Mutating a minibinder against an Mrr domain protein

The binder covers a surface made of exposed beta strands, their adjoining loops and a helical patch rich in hydrophobic side chains. That surface belongs to a type IV restriction endonuclease Mrr domain-containing protein from the TACK group, and the sequence used may be just one domain of it. All structures and binding effects here are computed, and none has been checked by experiment.

Target sequence: MSCKDANGESVIVQYKRYTSQKVSSPEIQKFIGMMITEYKAKKGIYITTTDFTKPARELAIKHGIELWNGAKIAKLLIEQRKKMQREKSFKPSNLSS

Starting binder: QSLREQLDRAAEAAERTGGDYPFFPDMPPSPESRRALREFAIRMFLSLPPEERARYIRAYLAQ

Here is the predicted structure of the unmutated complex.
Amino acid sequence: MSCKDANGESVIVQYKRYTSQKVSSPEIQKFIGMMITEYKAKKGIYITTTDFTKPARELAIKHGIELWNGAKIAKLLIEQRKKMQREKSFKPSNLSS
Amino acid sequence: QSLREQLDRAAEAAERTGGDYPFFPDMPPSPESRRALREFAIRMFLSLPPEERARYIRAYLAQ
């Protein structure tokens, strides 16, 4: 056995794209069941383009599931673009101000 | 197969179907894995129709 045991536990990811529907607690329950039975993982990341219901969010936190919603992904995109713009503007300036 | 290859396949499948699908990459808890997942999520977000992308960007910026 290798780095999984030495470096901690595996993380299992599920991506679910919705147009308007929020992820509900039964969907989180199904994901928890698969983590335990199929993959023996203690942690997971559940990603959706919309959002999670409050019961789904509470259940996920209880079981160590990290949640990414559409707003989080939008934030990640904007942060990535800001980093790229800073790198484009890296050139040393020799102009006095 | 590597995490990047697993995520690339998942992204291609989602773009092809435009739909909802579960997948379970073998993803160790590391900064490299989290970076790859962030890039995957951004790629998936960018594959959405422009109107949907704008909706979520506006929601984030309104905070």

The binder has three helices, with a strand between the first two. The strand lies along target residues I12 to K16, the second helix covers target Y15, W68, I73 and L77, and the third reaches target T50 and I78. Each candidate is compared with the template, meaning the best design so far. All mutations are in the binder.

1. If F24Q and A41E are made, binding is predicted to be far poorer. The candidate has no reliable pose, so only the old contacts can guide us. Binder F24, on the strand, lies against target I12, Q14, F31, M34 and Y39, while binder A41, in the second helix, meets target W68 and I73. Both mutations put polar groups into largely hydrophobic surroundings, and either could be responsible.

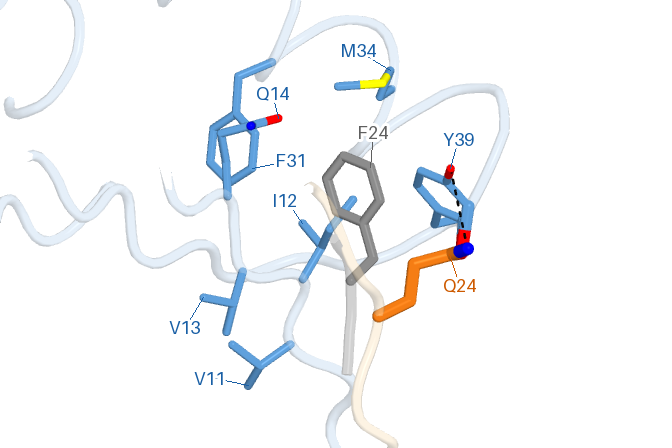
The F24Q site with target I12, Q14, F31, M34 and Y39, showing the old side chain in gray, the new one in orange and target residues in blue. Throughout, dashed lines are the polar contacts of just the one model drawn; the discussion ignores those that don't recur across predictions.

2. Introducing D20N and A41D is expected to lower binding sharply, again with no trustworthy pose. The neutral asparagine cannot make the salt bridge from binder loop residue D20 to target K16. Still, an acid at binder position 41 is common to both collapses, which suggests that burying a charge against target W68 and I73 is costly.

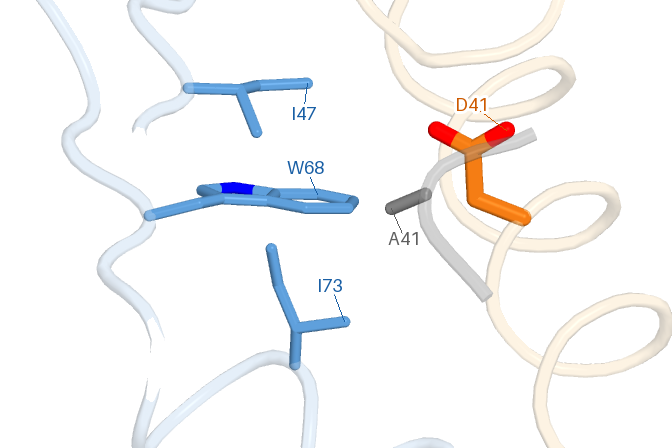
A41D, with the variant laid onto the earlier design's pose, beside target I47, W68 and I73.

3. It would seem that F23L and D26I leave predicted affinity about where it was. On the strand, binder position 23 trades target V13 and Y15 for Q14, F31, M34 and Y39. Binder I26 packs against target V11 and I12, where the aspartate had no stable partner, and binder R55 gains a hydrogen bond to the target T19 backbone. The gains may simply offset the losses, and the template stays.

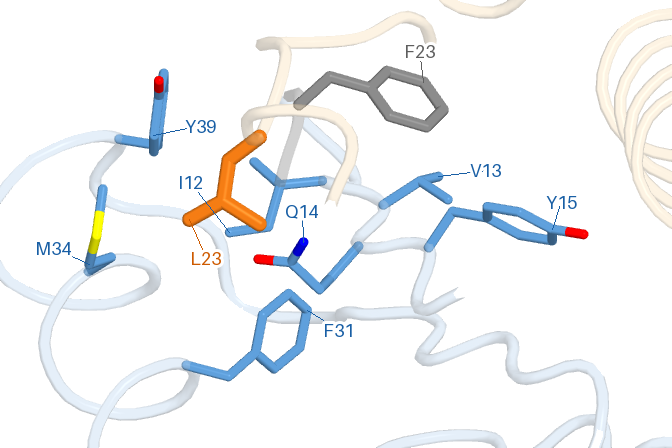
F23L among target V13, Q14, Y15, F31, M34 and Y39.

4. Binding-wise, the R34Q and Y60F variant is predicted to be impaired. Binder R34, in the second helix, forms a salt bridge with target E66, and glutamine finds nothing to replace it. In the third helix, binder F60 rests on target K75 and I78 just as tyrosine did. The lost charge pair is the likelier cause, despite a new backbone bond from binder G19 to target R17.

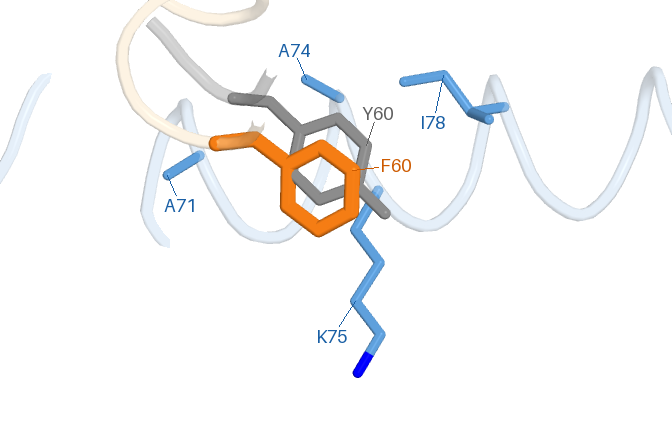
Y60F beside target A71, A74, K75 and I78.

5. If P22A and P25V are made, modeled binding is better. Binder A22 keeps the proline's contact with target Q14, while position 25 exchanges packing on target V13 for a backbone hydrogen bond with V11. Binder G19 also bonds to target R17, and binder D20 and Y21 to target Q14, though binder L37 loses target V13 and I47. Proline lacks an amide hydrogen, so removing these two plausibly helps the strand pair with the target. Both mutations enter the template.

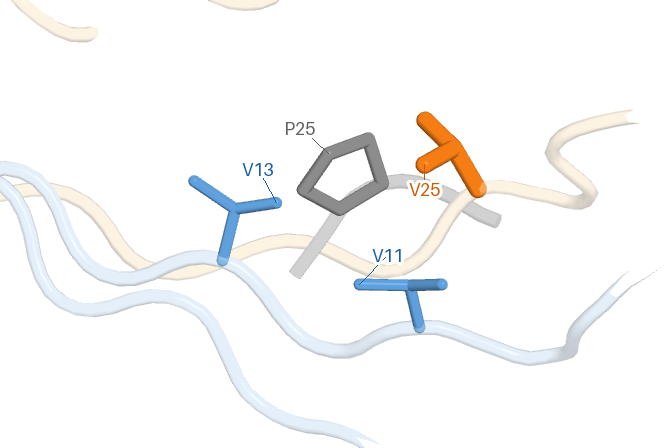
P25V next to target V11 and V13.

6. Introducing F40L and R53E is predicted to lower binding. Binder F40, in the second helix, spans target Y15 and I47, but the smaller leucine reaches only Y15. Position 53, in the third helix, has no lasting contact in either form. The pose moves, and binder D20 leaves target Q14 and K16 for Y18 and T19. Reduced packing is a reasonable explanation, although the charge reversal may contribute.

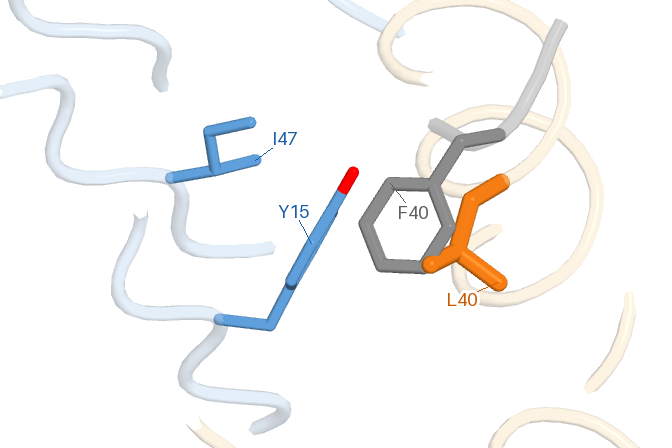
F40L with target Y15 and I47.

7. It would seem that V25Y and R55H leave computed affinity lower. Binder Y25 retains the backbone bond to target V11. In the third helix, histidine loses the hydrogen bond from binder R55 to the target T19 backbone, perhaps because it is too short. Binder E52 now touches target T19, evidently without making up the difference.

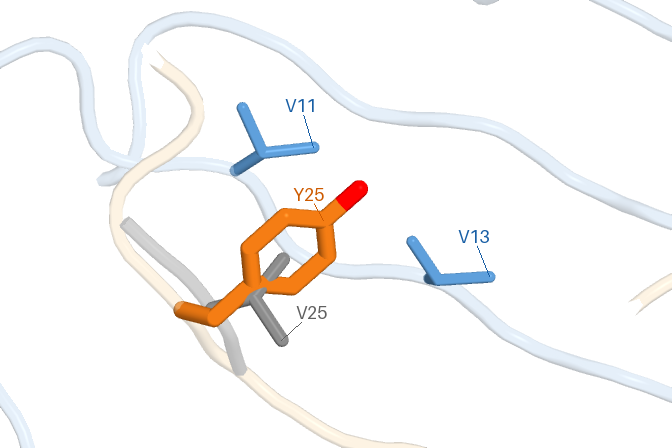
V25Y alongside target V11 and V13.

8. Binding-wise, the Q6R and F24V variant is improved in the prediction. Position 6, in the first helix, makes no steady contact before or after. Binder V24 touches target I12 and Y39, as phenylalanine does in the template, so the contacts do not explain the gain. Valine's preference for strands may help, but the two effects cannot be separated. Both mutations are carried forward.

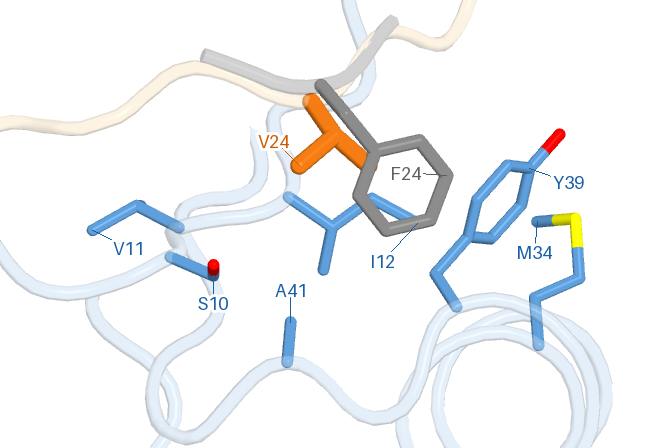
F24V near target V11, I12, M34 and Y39.

9. If G18A and I42V are made, binding is expected to be poorer. The loop glycine grazes target R17, and alanine loses that touch. In the second helix, binder V42 holds target L76 and L77 but no longer reaches Q80. Binder Y56 also leaves target G70, while binder P28 picks up target G8. Thinner packing or a less flexible loop could account for the decline.

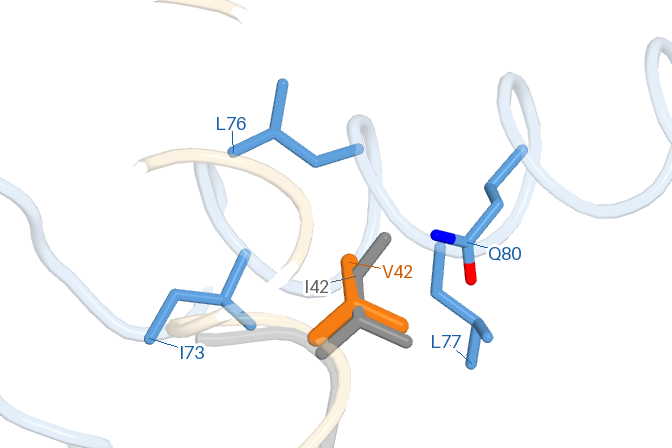
I42V against target I73, L76, L77 and Q80.

10. Introducing V25P and M44L is predicted to weaken binding. The restored proline packs on target V13 but gives up the backbone bond to V11. Hydrogen bonds from binder D26 to target S10 and from binder M27 to target E9 go too. In the second helix, binder L44 keeps the methionine's contact with target Y15, though binder F40 loses its own. Some contacts appear elsewhere, but the result fits the idea that proline interrupts strand pairing.

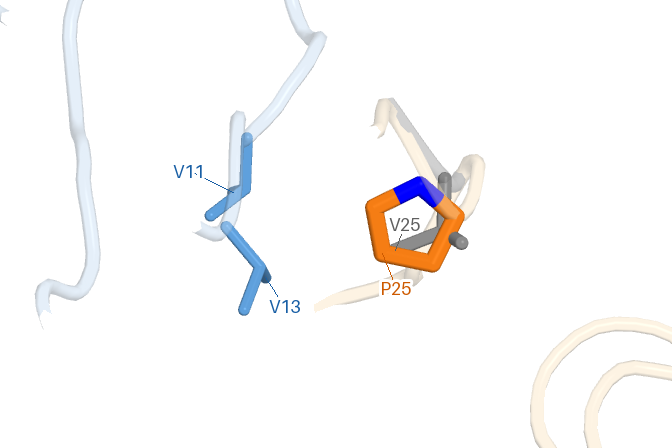
V25P with target V11 and V13.

11. It would seem that R35A and E51A leave modeled affinity higher. Neither position, in the second and third helices respectively, contacts the target steadily before or after. The pose shifts, and the backbones of binder A14, T17 and G19 now accept or donate hydrogen bonds at target R17. The earlier backbone pairing of binder G19 with target R17 is lost, as are the contacts of binder D20 with target Q14 and binder A14 with target Y15. The effect is presumably indirect, perhaps through alanine's liking for helices. Both mutations join the template.

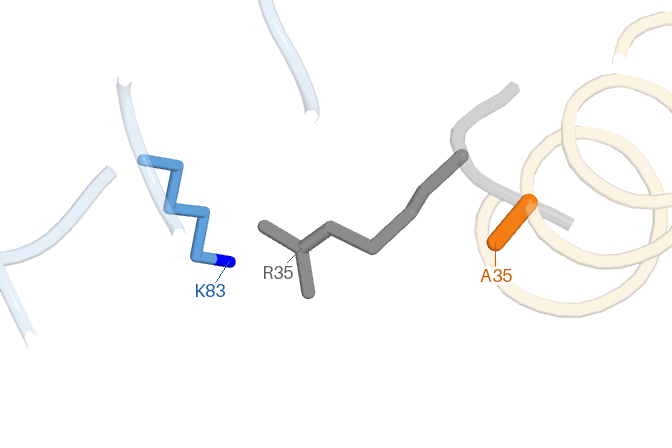
R35A near target K83.

12. Binding-wise, the A14L and L48K variant is predicted to be severely impaired. In the first helix, binder L14 packs on target Y15 but loses the backbone's hydrogen bond to R17. Binder K48, in a loop, keeps its packing on target T49 and adds a hydrogen bond there. Meanwhile, binder Y21 loses its packing on target Y15 and R17, and binder A22 on target K16. The bulkier residue at 14 may be crowding the start of the strand.

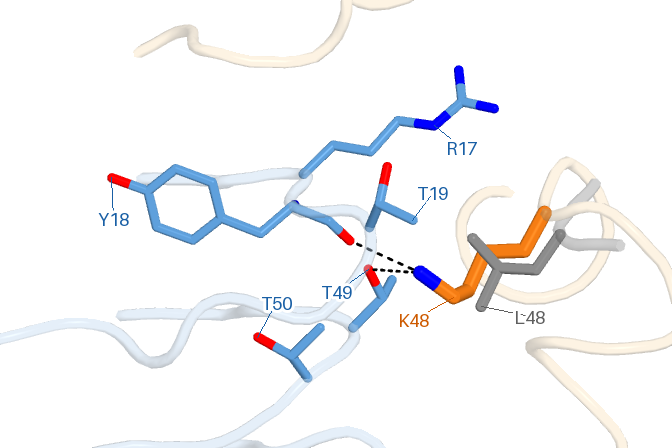
L48K with target R17, Y18, T19, T49 and T50.

13. If R38E and L46A are made, predicted binding is poorer. Both sit in the second helix. Binder E38 still lies on target W68 and L76, but binder A46 falls short of target L77, which leucine covered. The pose shifts, exchanging the bonds from binder A14, T17 and G19 to target R17 for the earlier loop arrangement. Lost hydrophobic cover and the reversed charge are both possible causes.

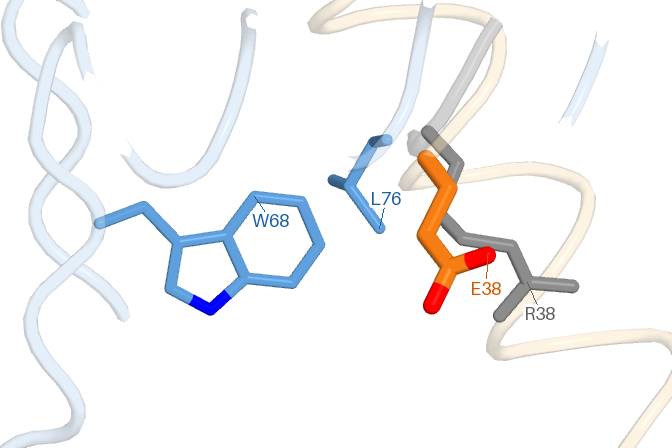
R38E beside target W68 and L76.

14. Introducing L48F and L61E is expected to reduce binding. Binder F48 keeps target T49 and also reaches R17, while binder E61, in the third helix, loses leucine's glancing contact with target I78. These small changes hardly explain the result, though a charge may be unwelcome beside that isoleucine.

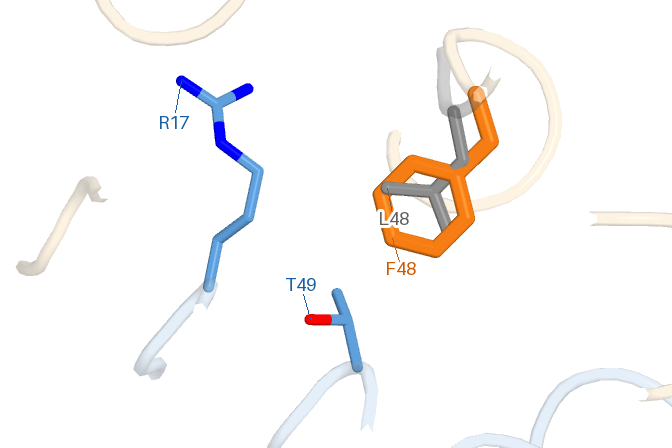
L48F next to target R17 and T49.

15. It would seem that T17E and E52Q leave predicted affinity essentially unchanged. Binder loop position 17 bonds to target R17 through its backbone, which glutamate does as well as threonine. Binder position 52 only brushes target T19 in either form. Neither side chain seems to matter much, and the template is retained.

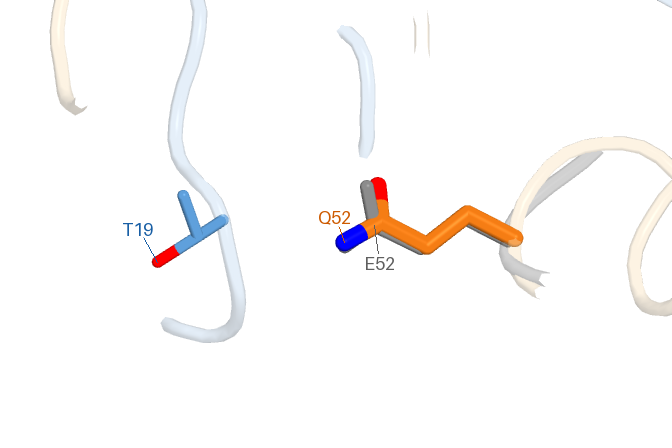
E52Q near target T19.

16. Binding-wise, the A14L and A22V variant is heavily impaired in the model. Binder L14 again trades the bond to target R17 for packing on Y15. The pose moves, binder position 22 leaves target K16 for I12, Q14 and M34, and binder T17 and G19 lose their bonds to target R17, although G19 regains its older backbone pairing. Two large drops now share A14L, making it the main suspect, though it is never tested alone.

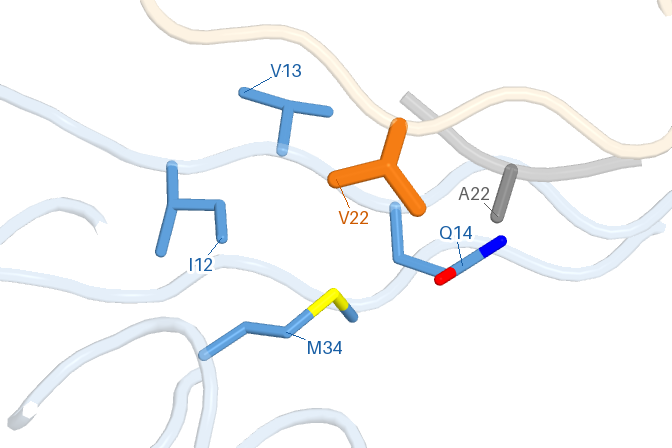
A22V, with the old binder laid onto the new pose, beside target I12, V13, Q14 and M34.

The best design is candidate 11, which carries Q6R, P22A, F24V, P25V, R35A and E51A. It is predicted to bind far better than the starting binder, and its interface is modeled with confidence.

Final binder: QSLRERLDRAAEAAERTGGDYAFVVDMPPSPESRAALREFAIRMFLSLPPAERARYIRAYLAQ

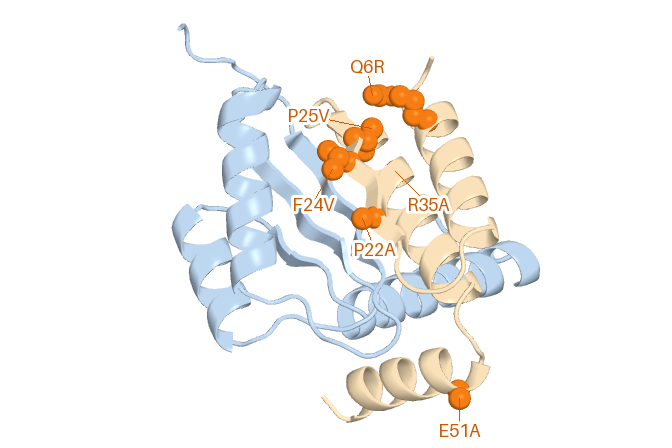
The final complex, with the target in pale blue, the binder in pale orange and side chains that differ from the start as orange spheres.

The predictions favor a binder strand that pairs with the target's backbone. In the final pose, binder Y21, F23, V25 and M27 bond to target R17, Y15, V13 and V11, respectively. The preferred strand has alanine at 22 and valine at 24 and 25, without the original prolines. Just before it, binder A14, T17 and G19 hold target R17 through their backbones, and position 14 appears best kept small.

On the second helix, the models favor hydrophobic side chains at binder 37, 40, 42 and 44 to 46, covering target V13, Y15, I47, W68, I73, L76 and L77. They also favor alanine at 41, arginine at 34 to pair with target E66, and arginine at 38. Binder L48, Y56 and Y60 complete the interface at target T49, T50, G70, K75 and I78. The changes to avoid are acids at 41, leucine at 14, proline at 25 and shorter side chains at 40, 42 or 46, bearing in mind that each was scored alongside a second mutation.